A tryptophan on a short strand, flanked by acidic loops and lying beside a helix, marks this site on a bacterial toxin of the PemK/MazF family (type II toxin-antitoxin system). The binder was a 117-residue nanobody. All structures and binding outcomes here were computed, and none was measured.

Target sequence: MNKFKHGDIVLVRFPFTDLKSSKLRPALVISSRGEDLIVVGIFSRIPDEIKDTWVVISEEIQDFSKTGLKKTSITKTEKIATIRHTIVSRKLGKLPSNLLDQVNQALKRALELR

Starting nanobody: QLQLVESGGGLVQAGGSMRLSCAASGFTLDLFSGWHRQAPGKQRELVAKIVSGKTYYDDSVKGRFTISRDNTKNTVYLQMNSLKVEDTAVYYCAAYLQSPSRRGMYWGQGTQVTVSS

Backbone model:
């Protein structure tokens, strides 16, 4: 039974950037659709320039420990995938609601929505 | 009214020192701020950045340059020591803003640093 919901941070074995990689990676659940999840990738490498389709999850925020992440990370909303919920290894935590609102705005940009 | 304003650039002899300042107005420097530079005929490259309180440096300036931020003045600094002719470039302040109404990289207009031999 799919128990994951909008804003959950999960560990998944999915190659967001390279189809050859199968390592466990954090991902943000955007929506739950029957047996499937729509997710976006979470990445710990901090590039020199940040795109307006990205949201920084700073380790300095009050609720950072609720994310289950270990350090400042970036969710890149154009790195989107549909996965079967059964490939989720475990739930790490949840993204705070103010950052989730920013993810929603970044998604609109990434998908070129009005 | 979101602005980054650089100051402190100019002419300096090799081996000398210079301090650049970048004052932000209209938003708070708290996530990403830093300095990039662009020499004539080259691509813009990172010099130093502060990300969530942690500092990062390009290898070419490590040990010679120091980035810092004064939160009470909403200003990021670049202290440049042991300057080389190769450090000659336009230096740009950069910051990333992340809010419900505004997001993206913001850039200052740049300040020229010229190191003479």
């Amino acid at each position: 039974m799919n128990k994951f919901k909008h804003g959950d941070i999960v560990l998944v074995r999915f190659p967001f950037t390279d189809l050859k990689s199968s390592k466990l990676r954090p991902a943000l659940v955007i929506s739950s659709r029957g047996e499937d999840l729509i997710v976006v990738g979470i990445f710990s490498r901090i590039p020199d320039e940040i795109k307006d389709t990205w949201v920084v999850i700073s380790e300095e925020i009050q609720d950072f420990s609720k994310t289950g992440l270990k350090k400042t990370s970036i969710t890149k909303t154009e790195k989107i995938a549909t996965i079967r919920h059964t490939i989720v290894s475990r739930k790490l935590g949840k993204l705070p609601s103010n950052l989730l609102d920013q993810v929603n705005q970044a998604l609109k940009r990434a998908l070129e929505l009005r | 009214q979101l602005q980054l304003v650089e100051s402190g650039g100019g002419l300096v002899q090799a081996g000398g020192s210079m301090r650049l300042s970048c004052a932000a107005s209209g938003f708070t420097l708290d996530l990403f701020s830093g300095w990039h530079r662009q020499a004539p005929g080259k691509q813009r490259e990172l010099v130093a950045k502060i990300v969530s309180g942690k500092t990062y440096y390009d290898d070419s300036v490590k040990g010679r340059f120091t980035i810092s931020r004064d939160n009470t003045k909403n200003t990021v600094y670049l202290q440049m020591n042991s300057l080389k002719v190769e450090d000659t470039a336009v230096y740009y302040c950069a910051a990333y803003l992340q809010s419900p109404s505004r997001r993206g990289m913001y850039w200052g207009q740049g300040t020229q640093v010229t190191v003479s031999s």

Numbering runs sequentially along each chain and follows no antibody scheme. Each design changed the baseline, meaning the best nanobody up to that point.

## Design 1: V51→Y

V51, in the binder's CDR2, rested against target I46. The predicted affinity conferred by V51→Y trailed that of the baseline. Tyrosine only grazed I46, and neighboring binder residues lost contacts with target V56, D48 and S58, suggesting that the ring was too bulky for this spot.

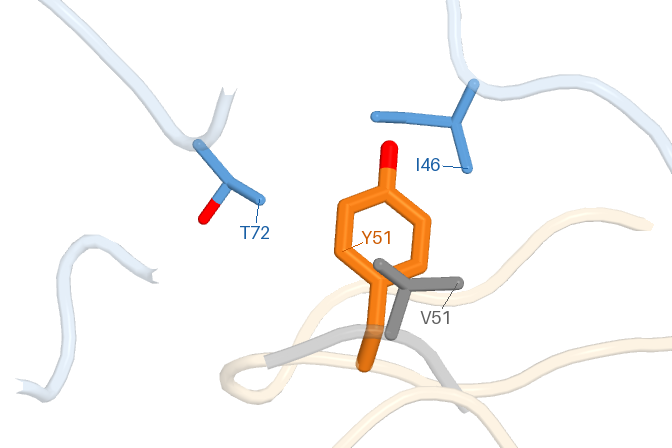
V51→Y near target I46 and T72, with the old side chain gray, the new one orange and target residues blue. Throughout, dashed lines are the polar contacts of just the one model drawn; some don't hold up in repeat predictions, and the text doesn't count them.

## Design 2: R103→F + G104→N

In CDR3, R103 lay against target D52, A106 and R109 and hydrogen-bonded to target Q102 and the W54 backbone, while G104 skimmed target D52. The pair, compared with the baseline, was predicted to reduce affinity. F103 packed against target D52, V55, Q102 and R109, and N104 made no stable contact. Losing arginine's hydrogen bonds or glycine's flexibility could have been responsible.

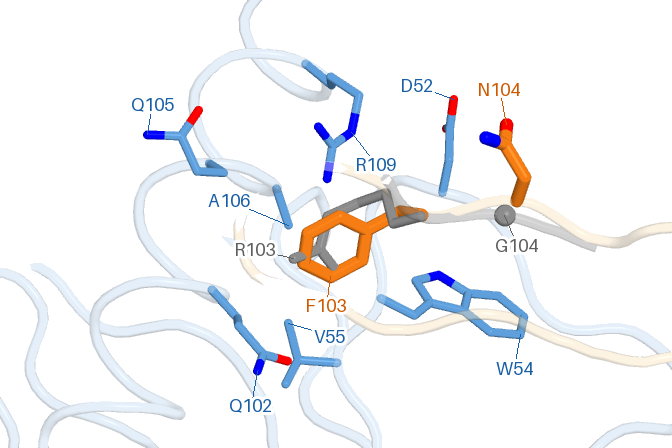
R103→F + G104→N with target D52, W54, V55, Q102 and R109.

## Design 3: G53→R + M105→F

G53 in CDR2 scarcely reached target E60, and M105 in CDR3 lay across target E49 and I50. The modelled consequence of the two changes was greatly weakened binding. R53 only brushed target E59, and F105 lost touch with I50. Salt bridges to target E49 and E59 and a hydrogen bond to its W54 backbone also disappeared, so one or both larger side chains may have shifted the binder.

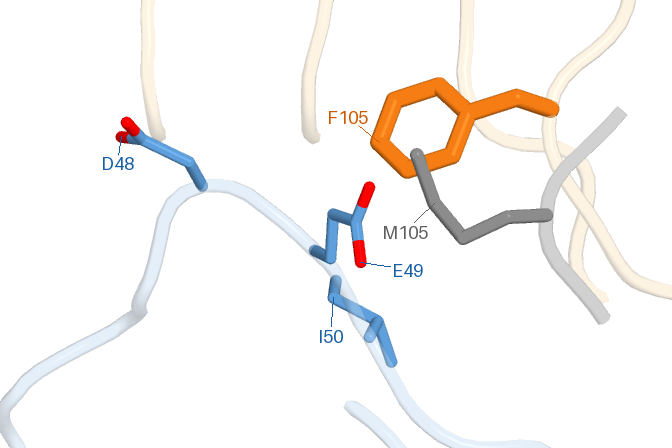
M105→F with target D48, E49 and I50.

## Design 4: F32→Y + S52→R

F32 in CDR1 touched target I50, and S52 in CDR2 hydrogen-bonded to target S58 and T72. Relative to the baseline, the pair seemed in the prediction to strongly disfavor complex formation. No reliable structure emerged. Arginine may have overfilled serine's small niche, or the new hydroxyl may have suited its nonpolar neighbor poorly.

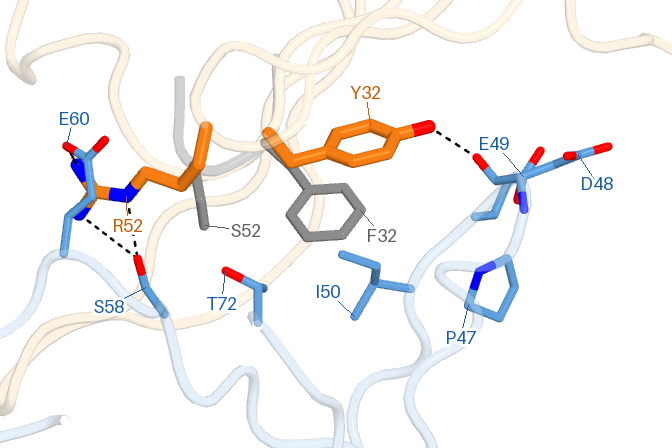
F32→Y + S52→R with target I50, S58, E60 and T72.

## Design 5: F32→I + K49→I

Close to F32's contact with target I50, K49 in CDR2 formed a salt bridge with target D48 and hydrogen bonds to the target backbone at I46 and P47. With both isoleucines in place, the modelled binder appeared to underperform the baseline by a wide margin. Its placement was uncertain, but an isoleucine side chain can supply neither lysine's polar bonds nor phenylalanine's flat face.

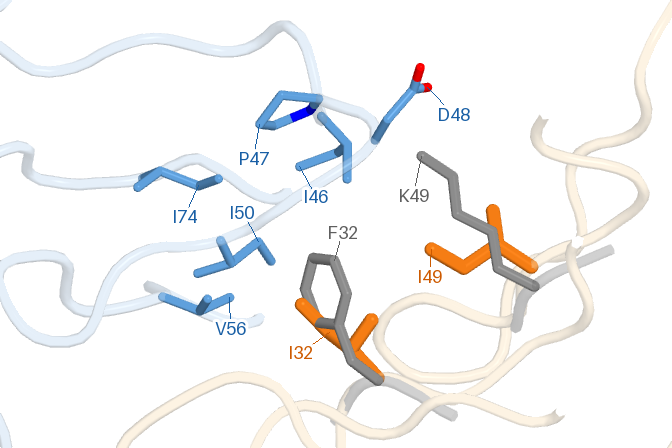
F32→I + K49→I with target I46, P47, D48 and I50.

## Design 6: Y96→K + R103→I

Y96 in CDR3 packed against target I50 and V56, and both it and R103 hydrogen-bonded to the target's W54 backbone. The computed affinity conferred by the pair fell below that of the baseline. K96 retained tyrosine's contacts, while I103 touched target D52, Q102 and A106 without hydrogen bonds. Placing a charge against nonpolar residues was a plausible cost, though neither change was tested alone.

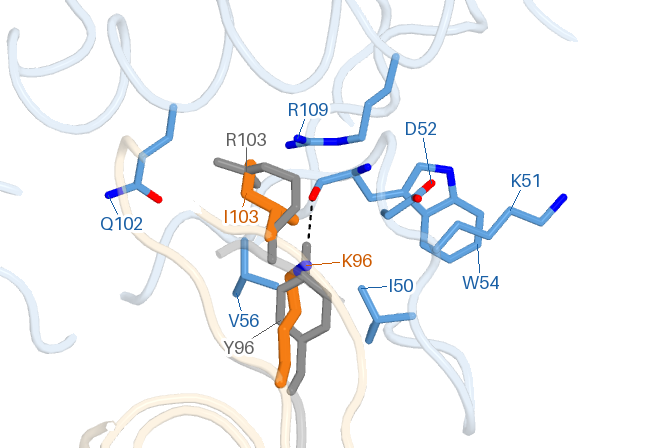
Y96→K + R103→I with target I50, D52, W54, V56 and Q102.

## Design 7: L31→I + M105→L

L31 in CDR1 leaned on target V56, and M105 on target E49 and I50. Compared with the baseline, these changes were predicted to reduce affinity sharply. The complex could not be modelled with confidence, leaving no contacts to explain the loss. Both changes kept nonpolar character, which hinted that shape mattered at one position or both.

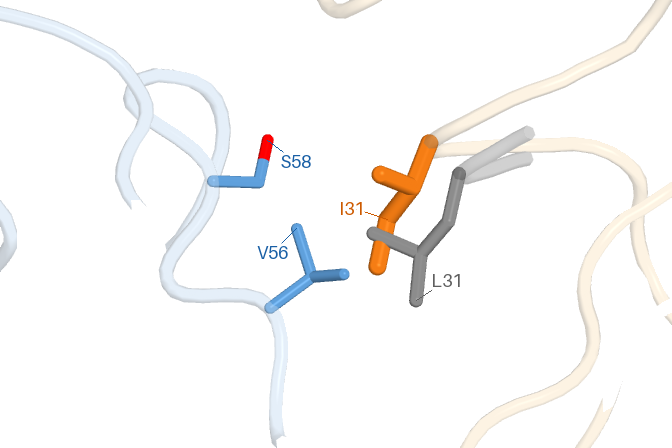
L31→I with target V56 and S58.

## Design 8: G53→Y

Lacking a side chain, G53 made only marginal contact with target E60. The predicted consequence of G53→Y was weakened binding. Tyrosine packed against E60, so the contacts alone did not explain the result. The ring may have screened the carboxylate from water without offering a hydrogen bond in return.

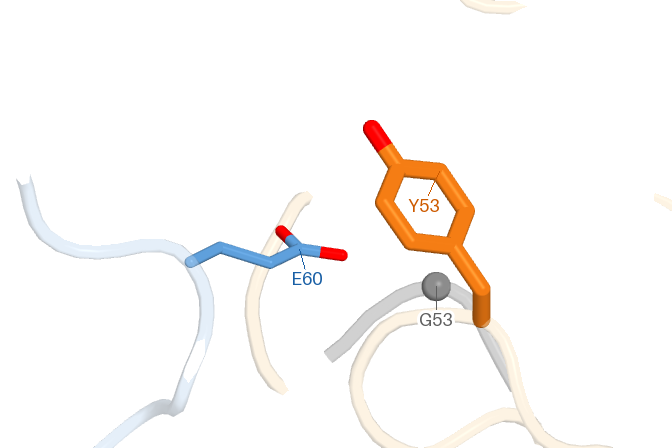
G53→Y with target E60.

## Design 9: G53→S

The same glycine, at the edge of target E60, became serine. Relative to the baseline, G53→S seemed in the model to favor complex formation, and it was carried forward. S53 hydrogen-bonded to E60 through both backbone and side chain, although binder S52 stopped packing against target T72. A small donor probably suited the glutamate better than a bulky ring did.

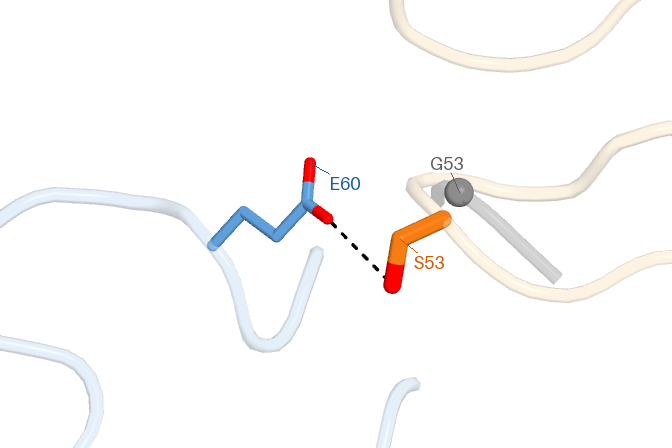
G53→S with target E60.

## Design 10: L31→F + V51→D

L31 and V51 covered target V56 and I46, respectively. With L31→F + V51→D in place, the binder was predicted to fall far short of the baseline. No dependable arrangement was found. Aspartate would put a negative charge against a nonpolar residue on an already acidic surface, and phenylalanine might crowd V56.

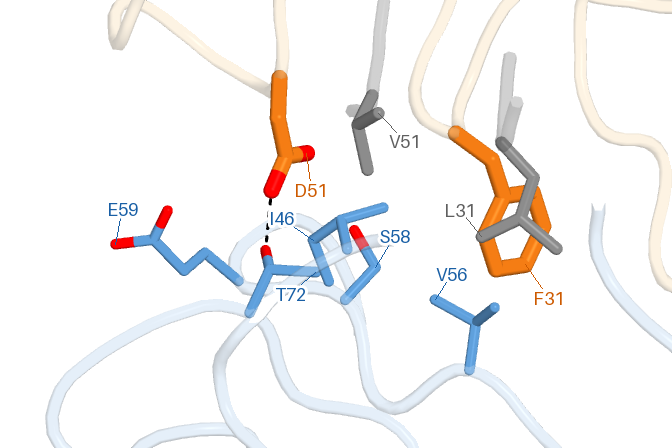
L31→F + V51→D with target I46, V56, S58, E59 and T72.

## Design 11: Y96→F

In this baseline, Y96 touched target I50, K51 and V56 and hydrogen-bonded to the target backbone at K51 and W54. The predicted affinity conferred by Y96→F exceeded that of the baseline, and the change was kept. F96 held onto I50 and V56 without those hydrogen bonds, while binder P100 gained a backbone bond to target Q105. The position seemed to reward nonpolar packing, with the hydroxyl perhaps not repaying the cost of shedding water.

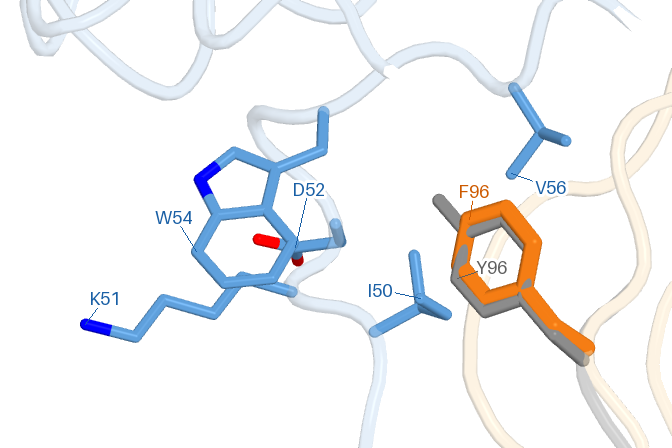
Y96→F with target I50, K51, W54 and V56.

## Design 12: P100→L

P100 in CDR3 reached target Q105 through its backbone hydrogen bond. P100→L, compared with the baseline, was predicted to roughly preserve affinity, and proline stayed. Leucine settled against target D101, but the bond to Q105 vanished, as did one from binder S99 to target Q102. The gain and losses may have cancelled.

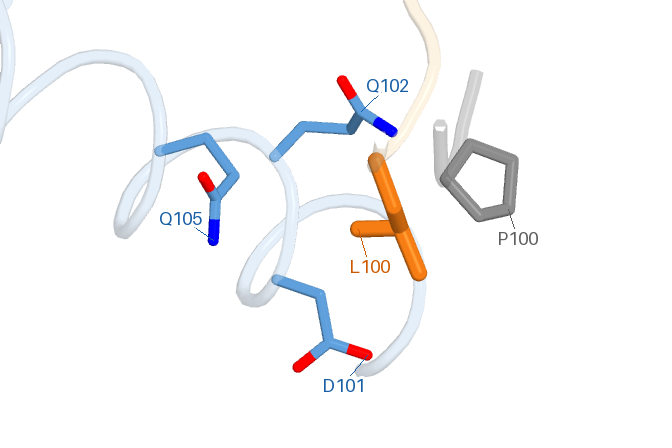
P100→L with target D101, Q102 and Q105.

## Design 13: F32→M

By now F32 spanned target I46, D48 and I50. The computed consequence of F32→M was much weaker binding. Methionine retained D48 and I50 but lost I46, and CDR3 lost backbone bonds to target Q102 and Q105. A broad, rigid ring probably supported this loop in a way that a flexible chain could not.

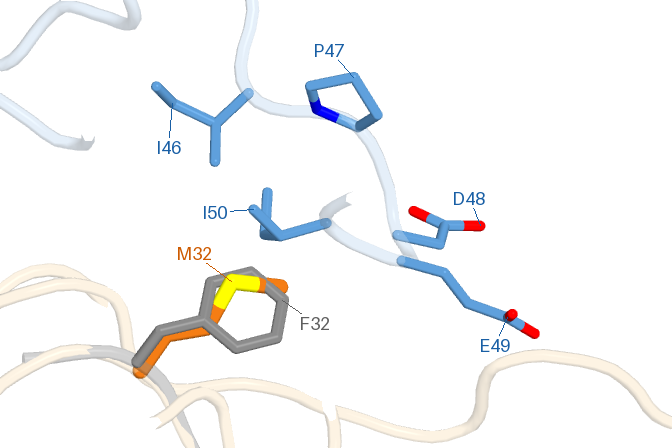
F32→M with target I46, D48 and I50.

## Design 14: S53→G + M105→Q

S53 hydrogen-bonded to target E60, and M105 rested on target I50. Relative to the baseline, the pair was expected to heavily disfavor complex formation. Glycine gave up the E60 bond, and the new glutamine traded packing for a hydrogen bond to the I50 backbone. Design 9 suggested that removing serine explained some of the loss, but glutamine's share was not isolated.

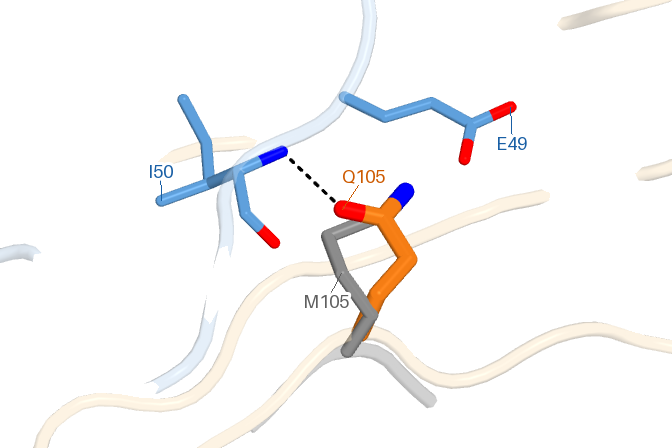
M105→Q with target E49 and I50.

## Design 15: Q98→I

Q98 in CDR3 lay along target V55 and V56 and hydrogen-bonded to the V56 backbone. With Q98→I in place, the modelled binder appeared to underperform the baseline. Isoleucine touched target Q102 instead, and other binder residues lost packing against target I46 and V56. The amide had probably helped fasten CDR3 to the strand.

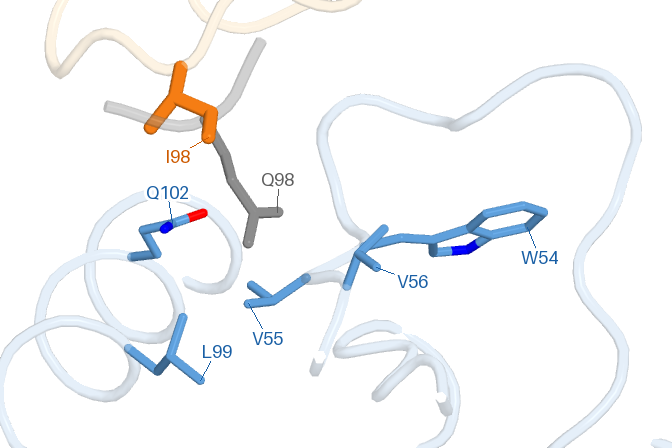
Q98→I with target V55, V56 and Q102.

## Design 16: P100→N + R103→S

P100 bonded to target Q105, while R103 touched target R109 and hydrogen-bonded to target Q102 and the D52 and W54 backbone. The predicted affinity conferred by the pair surpassed that of the baseline, and both changes were kept. Both new residues only skimmed the target, and binder Q98 gained a hydrogen bond to target Q102 as binder S99 lost one. These contacts did not readily explain the gain. Relief of repulsion from target R109 was possible, but designs 2 and 6 had also removed the arginine and ranked lower, so neither change could be credited alone.

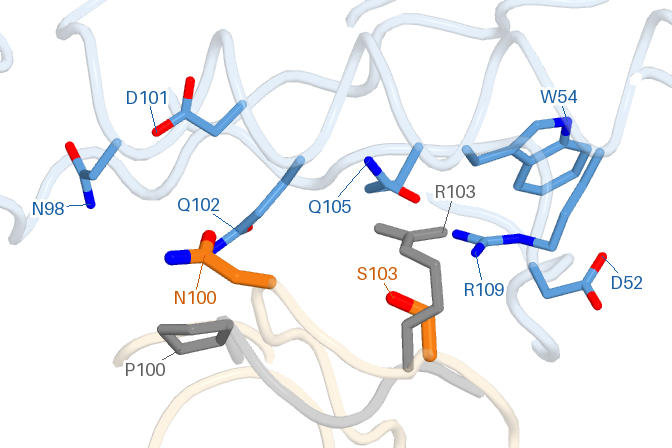
P100→N + R103→S with target D52, D101, Q102, Q105 and R109.

## Design 17: Q98→G

Q98 now linked target V55 and V56 on the strand with target Q102 on the helix. Q98→G, compared with the baseline, was predicted to reduce affinity greatly. Glycine barely reached Q102, and a new bond from binder N100 to that residue's backbone apparently did not compensate. Together with design 15, this suggested that both glutamine's reach and its amide mattered.

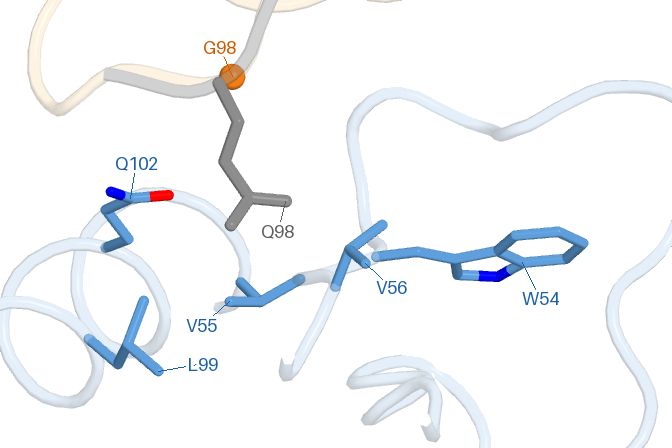
Q98→G with target V55, V56 and Q102.

## The best design and the target's preferences

Design 16, carrying G53→S + Y96→F + P100→N + R103→S, ranked best. It was predicted to bind far better than the start, with a confidently modelled interface.

Its sequence: QLQLVESGGGLVQAGGSMRLSCAASGFTLDLFSGWHRQAPGKQRELVAKIVSSKTYYDDSVKGRFTISRDNTKNTVYLQMNSLKVEDTAVYYCAAFLQSNSRSGMYWGQGTQVTVSS

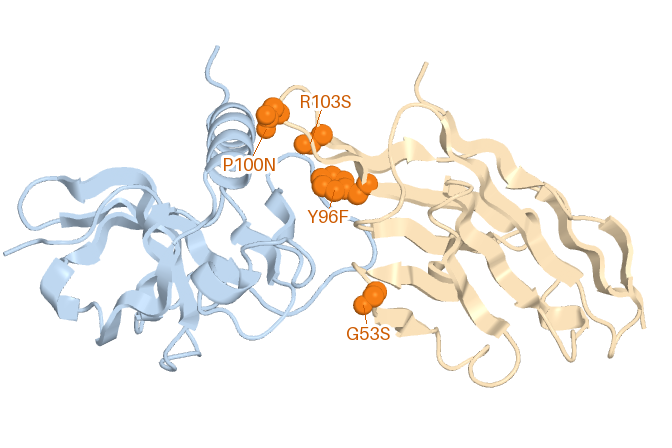
The whole final complex, with the target pale blue, the binder pale orange and side chains that differ from the start as orange spheres.

The predictions favored nonpolar cover for target I46, I50 and V56, supplied by phenylalanines at binder positions 32 and 96 together with L31, V51 and M105. They also favored well-placed polar groups: glutamine at 98 for the target's strand backbone and Q102, and serine at 53 for target E60. In the best model, binder S52 bonded to target S58 and T72, while binder K49 and framework R44 paired with target D48 and E49, backed by framework L46 and W107.

Position 100 was the most forgiving, and small polar residues at 100 and 103 were favored as a pair. The predictions argued against tyrosine at 51 or 53, methionine at 32, and removing the amide at 98. Every design that altered L31, K49, S52 or M105 ranked far lower, although each also carried a second change.